# Editing a nanobody against an ABM domain-containing protein

The target was an ABM domain-containing protein from unclassified Acidobacteriota.

Target sequence: MFGRLVTIKLKVNSAGELARINQETIVPLLHEQKGFRDESLYIAPWGSEAIAKSSWDTKEDAEAYDRMCYPKILMALATVIDGKPIVETFEFVGSGFQEAIAKAA

Starting nanobody, numbered sequentially: QVQLQESGGGLVQAGGSLRLSCAASGNTFLVLIMGWYRQAPGKEREFVASILRGGSTNYADSVKGRFTISRDNAKNTVYLQMNSLKPEDTAVYYCAVVILDLFDFLTPEDYWGQGTQVTVSS

Computed backbone of the complex, before any changes:
């Protein structure tokens, strides 16, 4: 299992619109991707950053998503993000989410 | 558990400078976001500045050009350099962090410091 963590700097007052785009556009696109398992959105309590986390069956599936679908995701977010999001990836080991190994991007 | 240790507050004359520090320790697998809030007497807590792991920063309009946030990822420490201080900067300053929990890897969690007093006299 492979994890993808995207840290997003938000434009002023964009947290609500981000949540809408995530639910209406991003989640449906993710469900069409091979190996997609789950996605969650966390909005920092001060409202200017968000973290989108997704989990995937394999590293190869996450990499295919990164090349083929994620650019469309970025275009959908253009009105709410400030600058380029930071993508970090993690490899999960064991029989669930009991252990994680962080990798540098 | 995560512990936040703030330091650097105090009394300073208007036009002066202070440097705040906040170190995160304990179960700090991955510190994603570090930042500062402040609360003046009789006012609501307001955002001051934040910084991402990669160094991207965000500032409240009221402090842009006067305050600089930075972080040392090896020490999990965030700094706030406050220059050209004004009486209206007087507040309790709180460190806040967003950390990826080692045991609940799928859920980011936020932690808050106890606050450090900054007083700017005329």
């Amino acid at each position: 299992m492979f994890g993808r963590l995207v840290t997003i700097k938000l434009k002023v007052n964009s947290a609500g619109e981000l949540a809408r785009i995530n639910q209406e556009t991003i989640v449906p696109l993710l469900h069409e991707q091979k190996g997609f398992r789950d996605e969650s959105l966390y909005i920092a309590p001060w409202g200017s950053e968000a973290i989108a986390k997704s989990s995937w069956d394999t590293k190869e599936d996450a990499e295919a998503y990164d090349r083929m679908c994620y650019p469309k995701i970025l275009m959908a977010l253009a009105t709410v993000i400030d600058g380029k999001p930071i993508v970090e990836t993690f490899e999960f080991v064991g029989s669930g989410f009991q252990e994680a190994i962080a990798k540098a991007a | 558990q995560v512990q936040l240790q703030e330091s650097g507050g105090g009394l300073v004359q208007a036009g002066g400078s202070l440097r705040l520090s906040c170190a995160a320790s304990g179960n700090t697998f991955l510190v994603l976001i570090m930042g500062w809030y402040r609360q003046a007497p009789g006012k609501e807590r307001e955002f001051v500045a934040s910084i991402l792991r990669g160094g991207s920063t965000n500032y409240a309009d009221s402090v842009k050009g006067r305050f600089t946030i930075s972080r040392d990822n090896a020490k999990n420490t965030v700094y706030l350099q406050m220059n050209s201080l004004k009486p209206e900067d007087t507040a309790v300053y709180y460190c806040a962090v967003v950390i990826l929990d080692l045991f609940d890897f799928l859920t980011p969690e936020d932690y808050w410091g106890q606050g450090t007093q900054v007083t700017v006299s005329s």

All structures and binding effects described here were computed, not measured.

## Leu100→Ile

Leu100→Ile left predicted binding about the same, so the parent sequence was retained. In the binder's CDR3 loop, isoleucine still touched target Leu5 but lost target Phe90. The pose shifted, with gains and losses elsewhere that may have cancelled out.

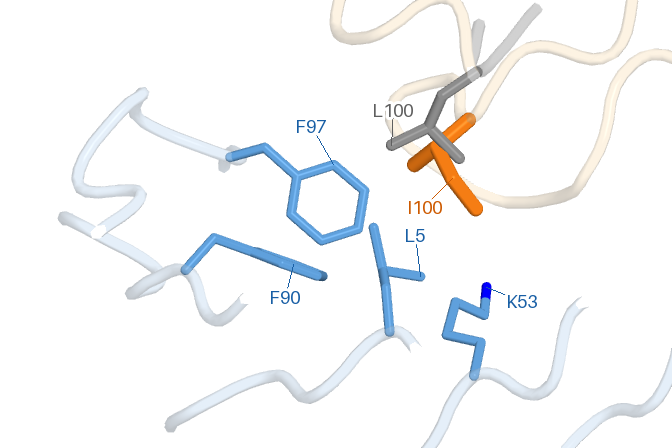
Leu100→Ile (old side chain gray, new orange) with target Leu5, Lys53, Phe90 and Phe97 (blue). In every panel, a dashed line is a polar contact in that particular model; the discussion ignores those that don't recur across predictions.

## Ala96→Asp + Val98→Ser + Asp110→Asn

Computed binding went down with Ala96→Asp + Val98→Ser + Asp110→Asn. These CDR3 positions had contacted target Tyr42, Pro45 and Trp46. The design could not be placed reliably, but polar replacements at 96 and 98 plausibly suited that aromatic patch poorly.

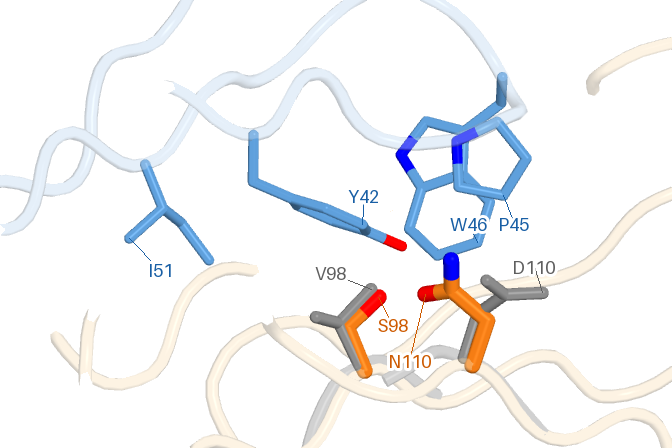
Val98→Ser + Asp110→Asn, overlaid on the parent pose, with target Tyr42, Pro45 and Trp46.

## Asn58→Lys + Val98→Leu

Asn58→Lys + Val98→Leu was predicted to diminish binding sharply. Asn58, in CDR2, had hydrogen-bonded to target Ser48 and touched target Lys9, while Val98 met the aromatic patch. Without a dependable pose, charge repulsion and poor fit remained guesses.

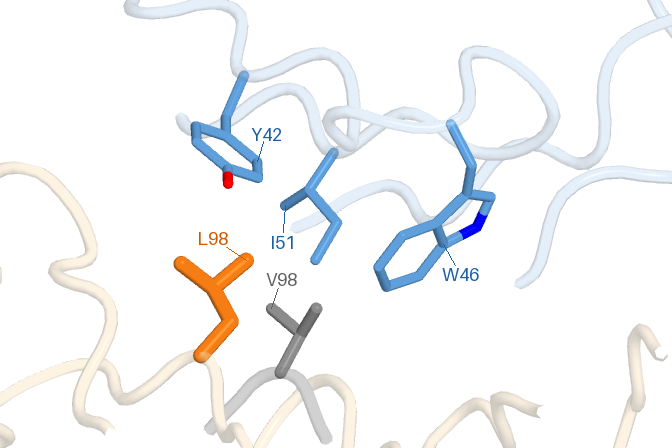
Val98→Leu with target Tyr42, Trp46 and Ile51.

## Val98→Leu + Phe105→Arg

With Val98→Leu + Phe105→Arg, computed binding went far down. Phe105, in CDR3, had rested against target Phe92, a hydrophobic partner less suited to a charge. No trustworthy pose emerged, and either edit could have been responsible.

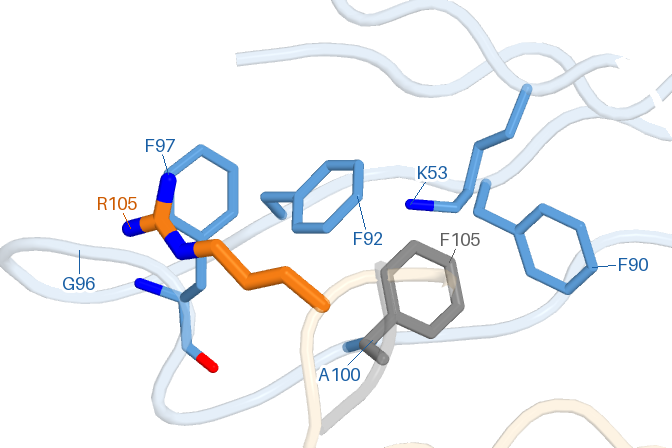
Phe105→Arg, overlaid on the parent pose, with target Lys53, Phe90, Phe92 and Phe97.

## Leu32→Val + Arg53→Gln

Leu32→Val + Arg53→Gln was predicted to diminish binding. Leu32 in CDR1 had reached target Leu5 and Ile51, and Arg53 in CDR2 had formed a salt bridge with target Glu88. A shorter side chain and a lost charge probably weakened these contacts, though the new pose was uncertain.

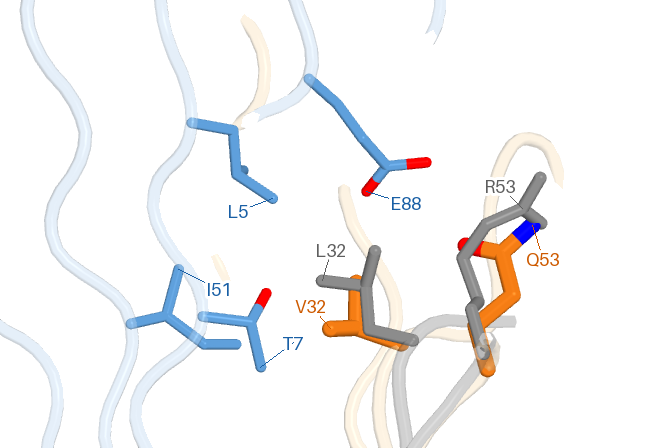
Leu32→Val + Arg53→Gln with target Leu5, Ile51 and Glu88.

## Val98→Ile + Phe103→Ala

Computed binding went up with Val98→Ile + Phe103→Ala, and this design became the parent sequence. Ile98 kept target Tyr42 and Trp46 and also reached Ala44, suggesting that its extra carbon filled spare room. Position 103 only grazed the target before and after.

Elsewhere, binder Arg53 gained a salt bridge to target Glu99, and binder Leu102 gained contact with target Phe90 and a backbone hydrogen bond to Phe97. Contacts with target Phe92 were lost. Either edit may have let CDR3 resettle.

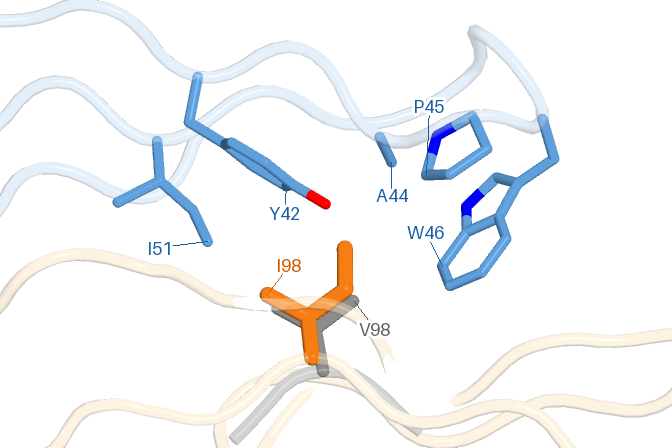
Val98→Ile with target Tyr42, Ala44 and Trp46.

## Ser50→Asp + Leu102→Arg

Ser50→Asp + Leu102→Arg sent computed binding down. Ser50 in CDR2 had hydrogen-bonded to target Glu49, whereas aspartate put like charges together. Arg102 lost leucine's hold on target Phe90 and Phe97, so both edits looked costly.

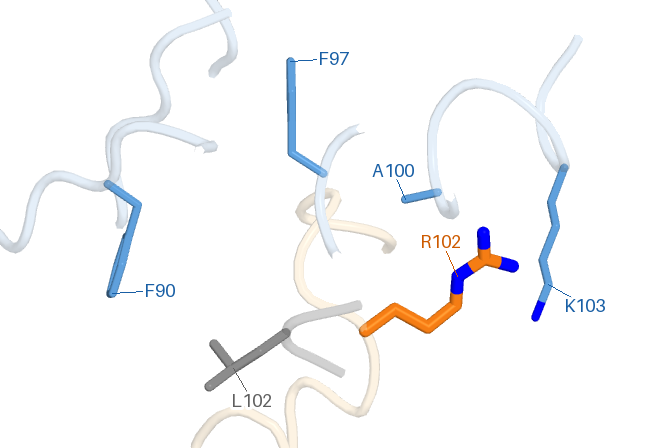
Leu102→Arg with target Phe90 and Phe97.

## Ser56→Asp + Ile98→Leu + Leu102→Phe

Ser56→Asp + Ile98→Leu + Leu102→Phe was predicted to diminish binding greatly. In CDR2, Asp56 turned a hydrogen bond with target Lys9 into a salt bridge. However, Leu98 traded target Ala44 and Trp46 for Ile51, and Phe102 lost the backbone bond to target Phe97. Leucine at 98 had now accompanied three steep declines, suggesting a poor shape, though none isolated it.

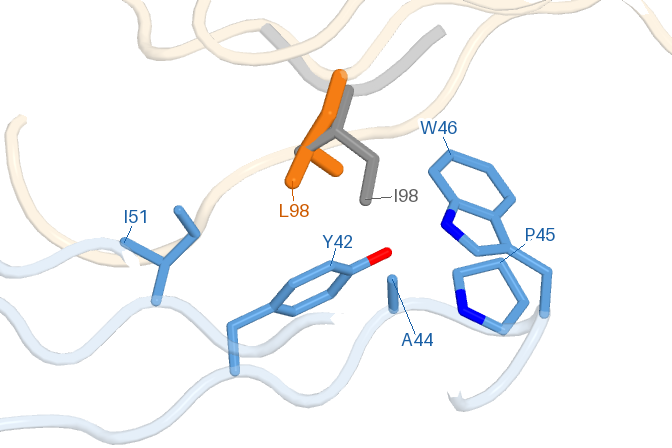
Ile98→Leu with target Tyr42, Ala44, Trp46 and Ile51.

## Leu100→Ile

On the current parent sequence, Leu100→Ile was predicted to boost binding and was carried forward. Both side chains touched target Leu5, so the contacts did not explain the gain. The same edit had been neutral before positions 98 and 103 changed, so its value depended on the surrounding loop.

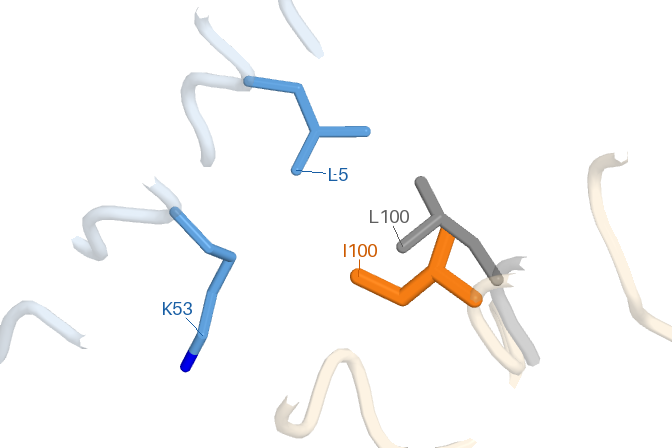
Leu100→Ile with target Leu5 and Lys53.

## Asn58→Lys + Phe105→Leu

Computed binding went down with Asn58→Lys + Phe105→Leu. By now, the binder's Phe105 ring nestled among target Gly3, Leu5, Lys53, Phe90 and Phe97. Leucine kept only a backbone hydrogen bond to Lys53, a loss that apparently outweighed Lys58's new salt bridge with target Asp82.

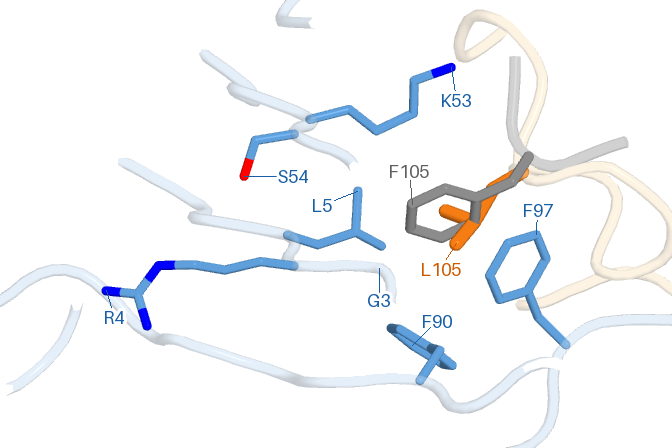
Phe105→Leu with target Gly3, Leu5, Lys53, Phe90 and Phe97.

## Gly54→Ala + Ser56→Thr + Phe105→Ile

Gly54→Ala + Ser56→Thr + Phe105→Ile drove computed binding far down. In CDR2, Ala54 gained packing against target Ile86, but Thr56 lost the hydrogen bond to target Lys9. Ile105 picked up target Met1 while losing Gly3, Leu5 and Phe90, probably because it could not cover the same surface as a flat ring.

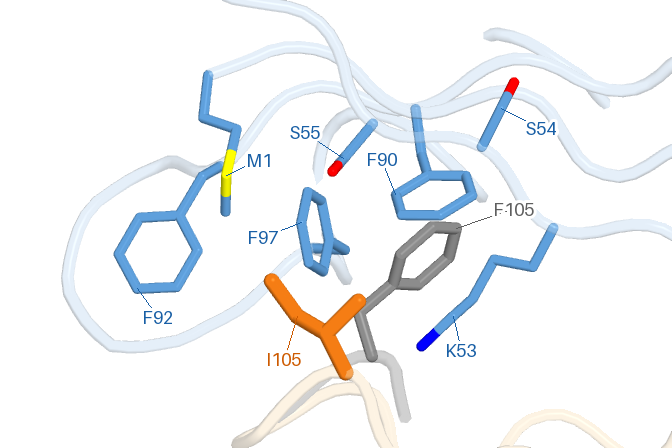
Phe105→Ile with target Met1, Lys53, Phe90 and Phe97.

## Asn58→His + Leu102→Ile

Asn58→His + Leu102→Ile was predicted to diminish binding steeply. His58 gained contact with target Lys9, but Ile102 merely brushed target Phe92 and Phe97, losing leucine's packing and backbone bond. Branching nearer the backbone may have disturbed that fit.

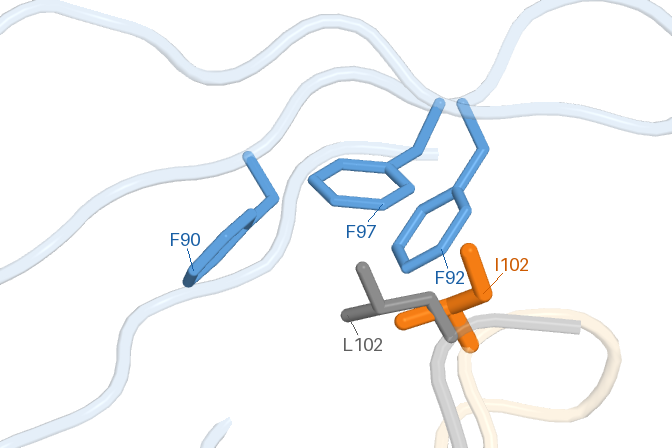
Leu102→Ile with target Phe90, Phe92 and Phe97.

## Ser50→Ile + Leu102→Ala

Computed binding went down sharply with Ser50→Ile + Leu102→Ala. Isoleucine lacked serine's hydroxyl for bonding to target Glu49, and alanine offered little surface for target Phe90 and Phe97. The pose was too uncertain to confirm either explanation.

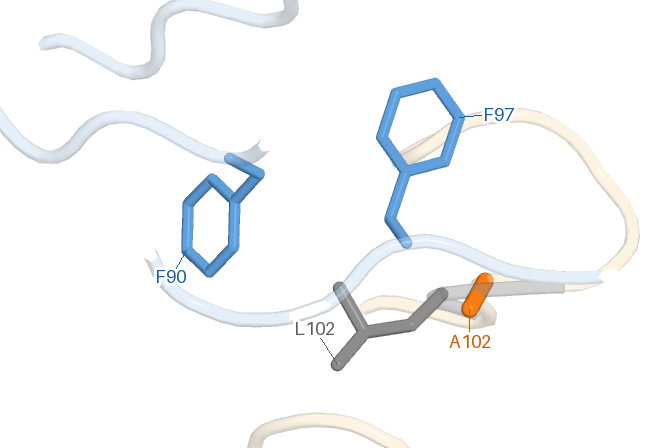
Leu102→Ala with target Phe90 and Phe97.

## Ile100→Ser + Phe105→Tyr + Leu106→Ile

Ile100→Ser + Phe105→Tyr + Leu106→Ile was predicted to diminish binding severely. Binder Ile100 and Phe105 had both leaned on target Leu5, while Leu106 only skimmed target Lys53. Adding hydroxyls to this largely hydrophobic cluster may have hurt, but no reliable structure was obtained.

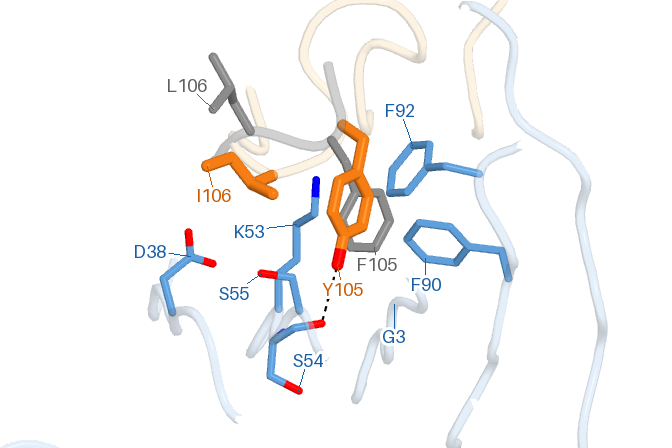
Phe105→Tyr + Leu106→Ile with target Gly3, Lys53 and Phe90.

## Ile99→Val + Thr107→Asp + Asp110→Leu

With Ile99→Val + Thr107→Asp + Asp110→Leu, computed binding went up, and all three CDR3 edits entered the parent sequence. Asp107 kept threonine's hydrogen bond to target Ser40 and exchanged contact with target Tyr42 for a salt bridge to Lys53. Leu110 stayed against target Pro45 but lost the hydrogen bond to Tyr42. Position 99 made no lasting contact either way.

Contacts around target Trp46 also rearranged, with binder Ser50 joining and Ala96 and Trp112 dropping away. The new charge pair was a plausible, unisolated source of the gain.

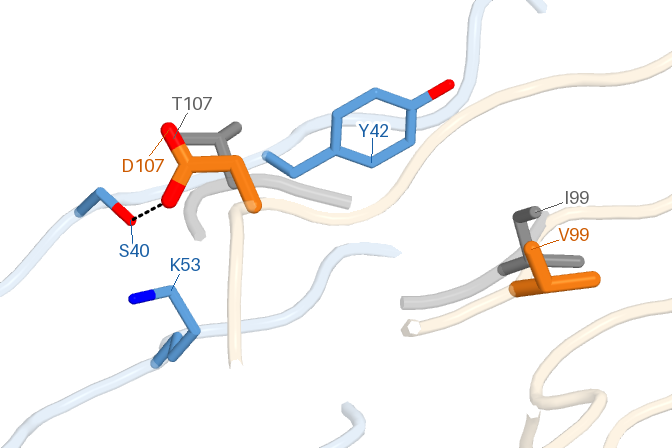
Thr107→Asp + Ile99→Val with target Ser40, Tyr42 and Lys53.

## Gly54→Val + Leu106→Arg

Gly54→Val + Leu106→Arg was predicted to boost binding, and both edits were kept. Valine supplied a hydrophobic side chain against target Ile86, which glycine had hardly reached. Position 106 still only grazed target Lys53, making valine the easier explanation, although binder Leu102 also gained packing against target Phe97.

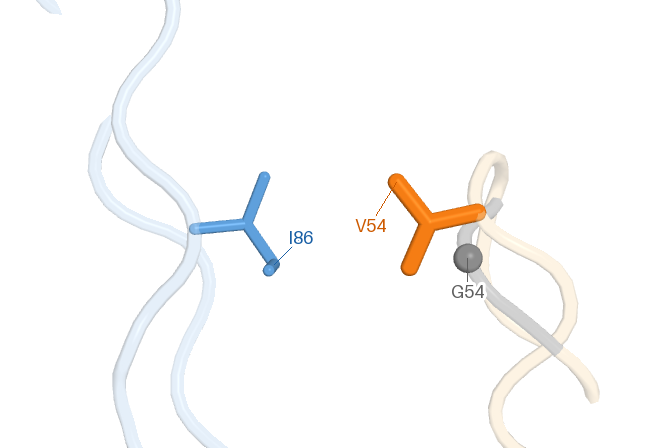
Gly54→Val with target Ile86.

## Ile100→Asn

Ile100→Asn sent computed binding far down. Asparagine hydrogen-bonded to target Lys53 but gave up target Leu5, and binder Ser56 lost its bond to target Lys9. The new polar contact seemed a poor substitute for hydrophobic packing.

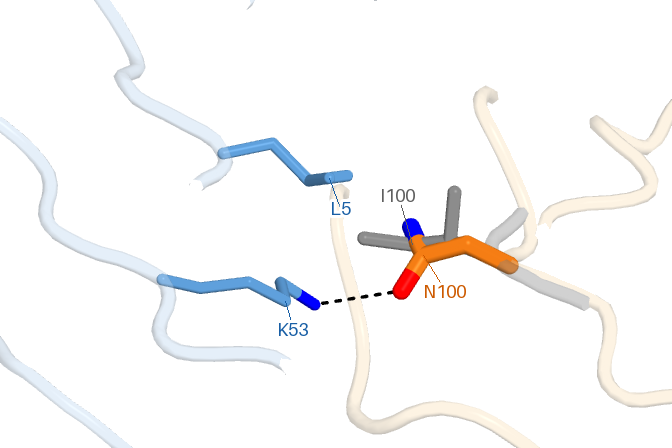
Ile100→Asn with target Leu5 and Lys53.

## Ile33→Leu

Ile33→Leu was predicted to diminish binding. This CDR1 residue kept target Glu49 but swapped target Ile51 for Trp46, while binder Leu102 lost packing against target Phe97. Since the side chains were equal in size, shape probably made the difference.

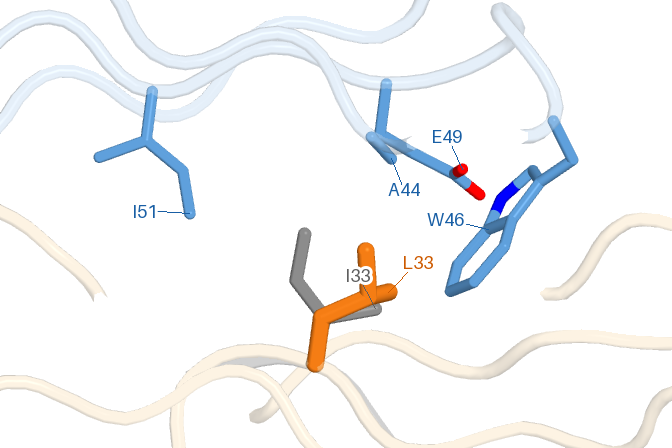
Ile33→Leu with target Trp46, Glu49 and Ile51.

## The final design

The best design carried Gly54→Val + Val98→Ile + Ile99→Val + Leu100→Ile + Phe103→Ala + Leu106→Arg + Thr107→Asp + Asp110→Leu. Together, these edits were predicted to boost binding greatly over the start, with a confidently modelled interface.

Final sequence: QVQLQESGGGLVQAGGSLRLSCAASGNTFLVLIMGWYRQAPGKEREFVASILRVGSTNYADSVKGRFTISRDNAKNTVYLQMNSLKPEDTAVYYCAVIVIDLADFRDPELYWGQGTQVTVSS

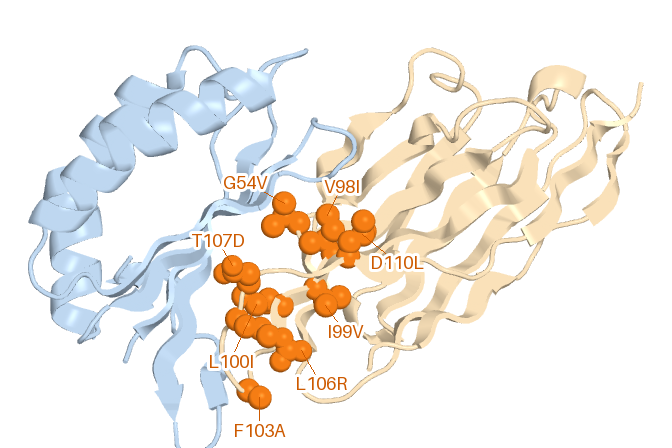
The final complex, with the target pale blue, the binder pale orange and changed side chains as orange spheres.

## What this target wants

The predictions favored precisely shaped hydrophobic residues in the binder's CDR3: Ile98 against target Tyr42, Ala44 and Trp46, Ile100 against target Leu5, and Leu102 and aromatic Phe105 against target Phe90 and Phe97. Binder Leu32 and Ile33 covered target Ile51, Val54 met target Ile86, and framework Tyr37 and Phe47 lay against target Trp46.

They also favored matched polar partners: small hydroxyl-bearing Ser50 and Ser56 for target Glu49 and Lys9, positive Arg53 for target Glu88 and Glu99, and negative Asp107 for target Lys53.

The clearest things to avoid were asparagine at binder position 100 and leucine at 33, each tested alone. Combined edits argued more tentatively against serine or leucine at 98, a negative charge beside target Glu49, and replacing binder Leu102 or Phe105, even with another hydrophobic residue.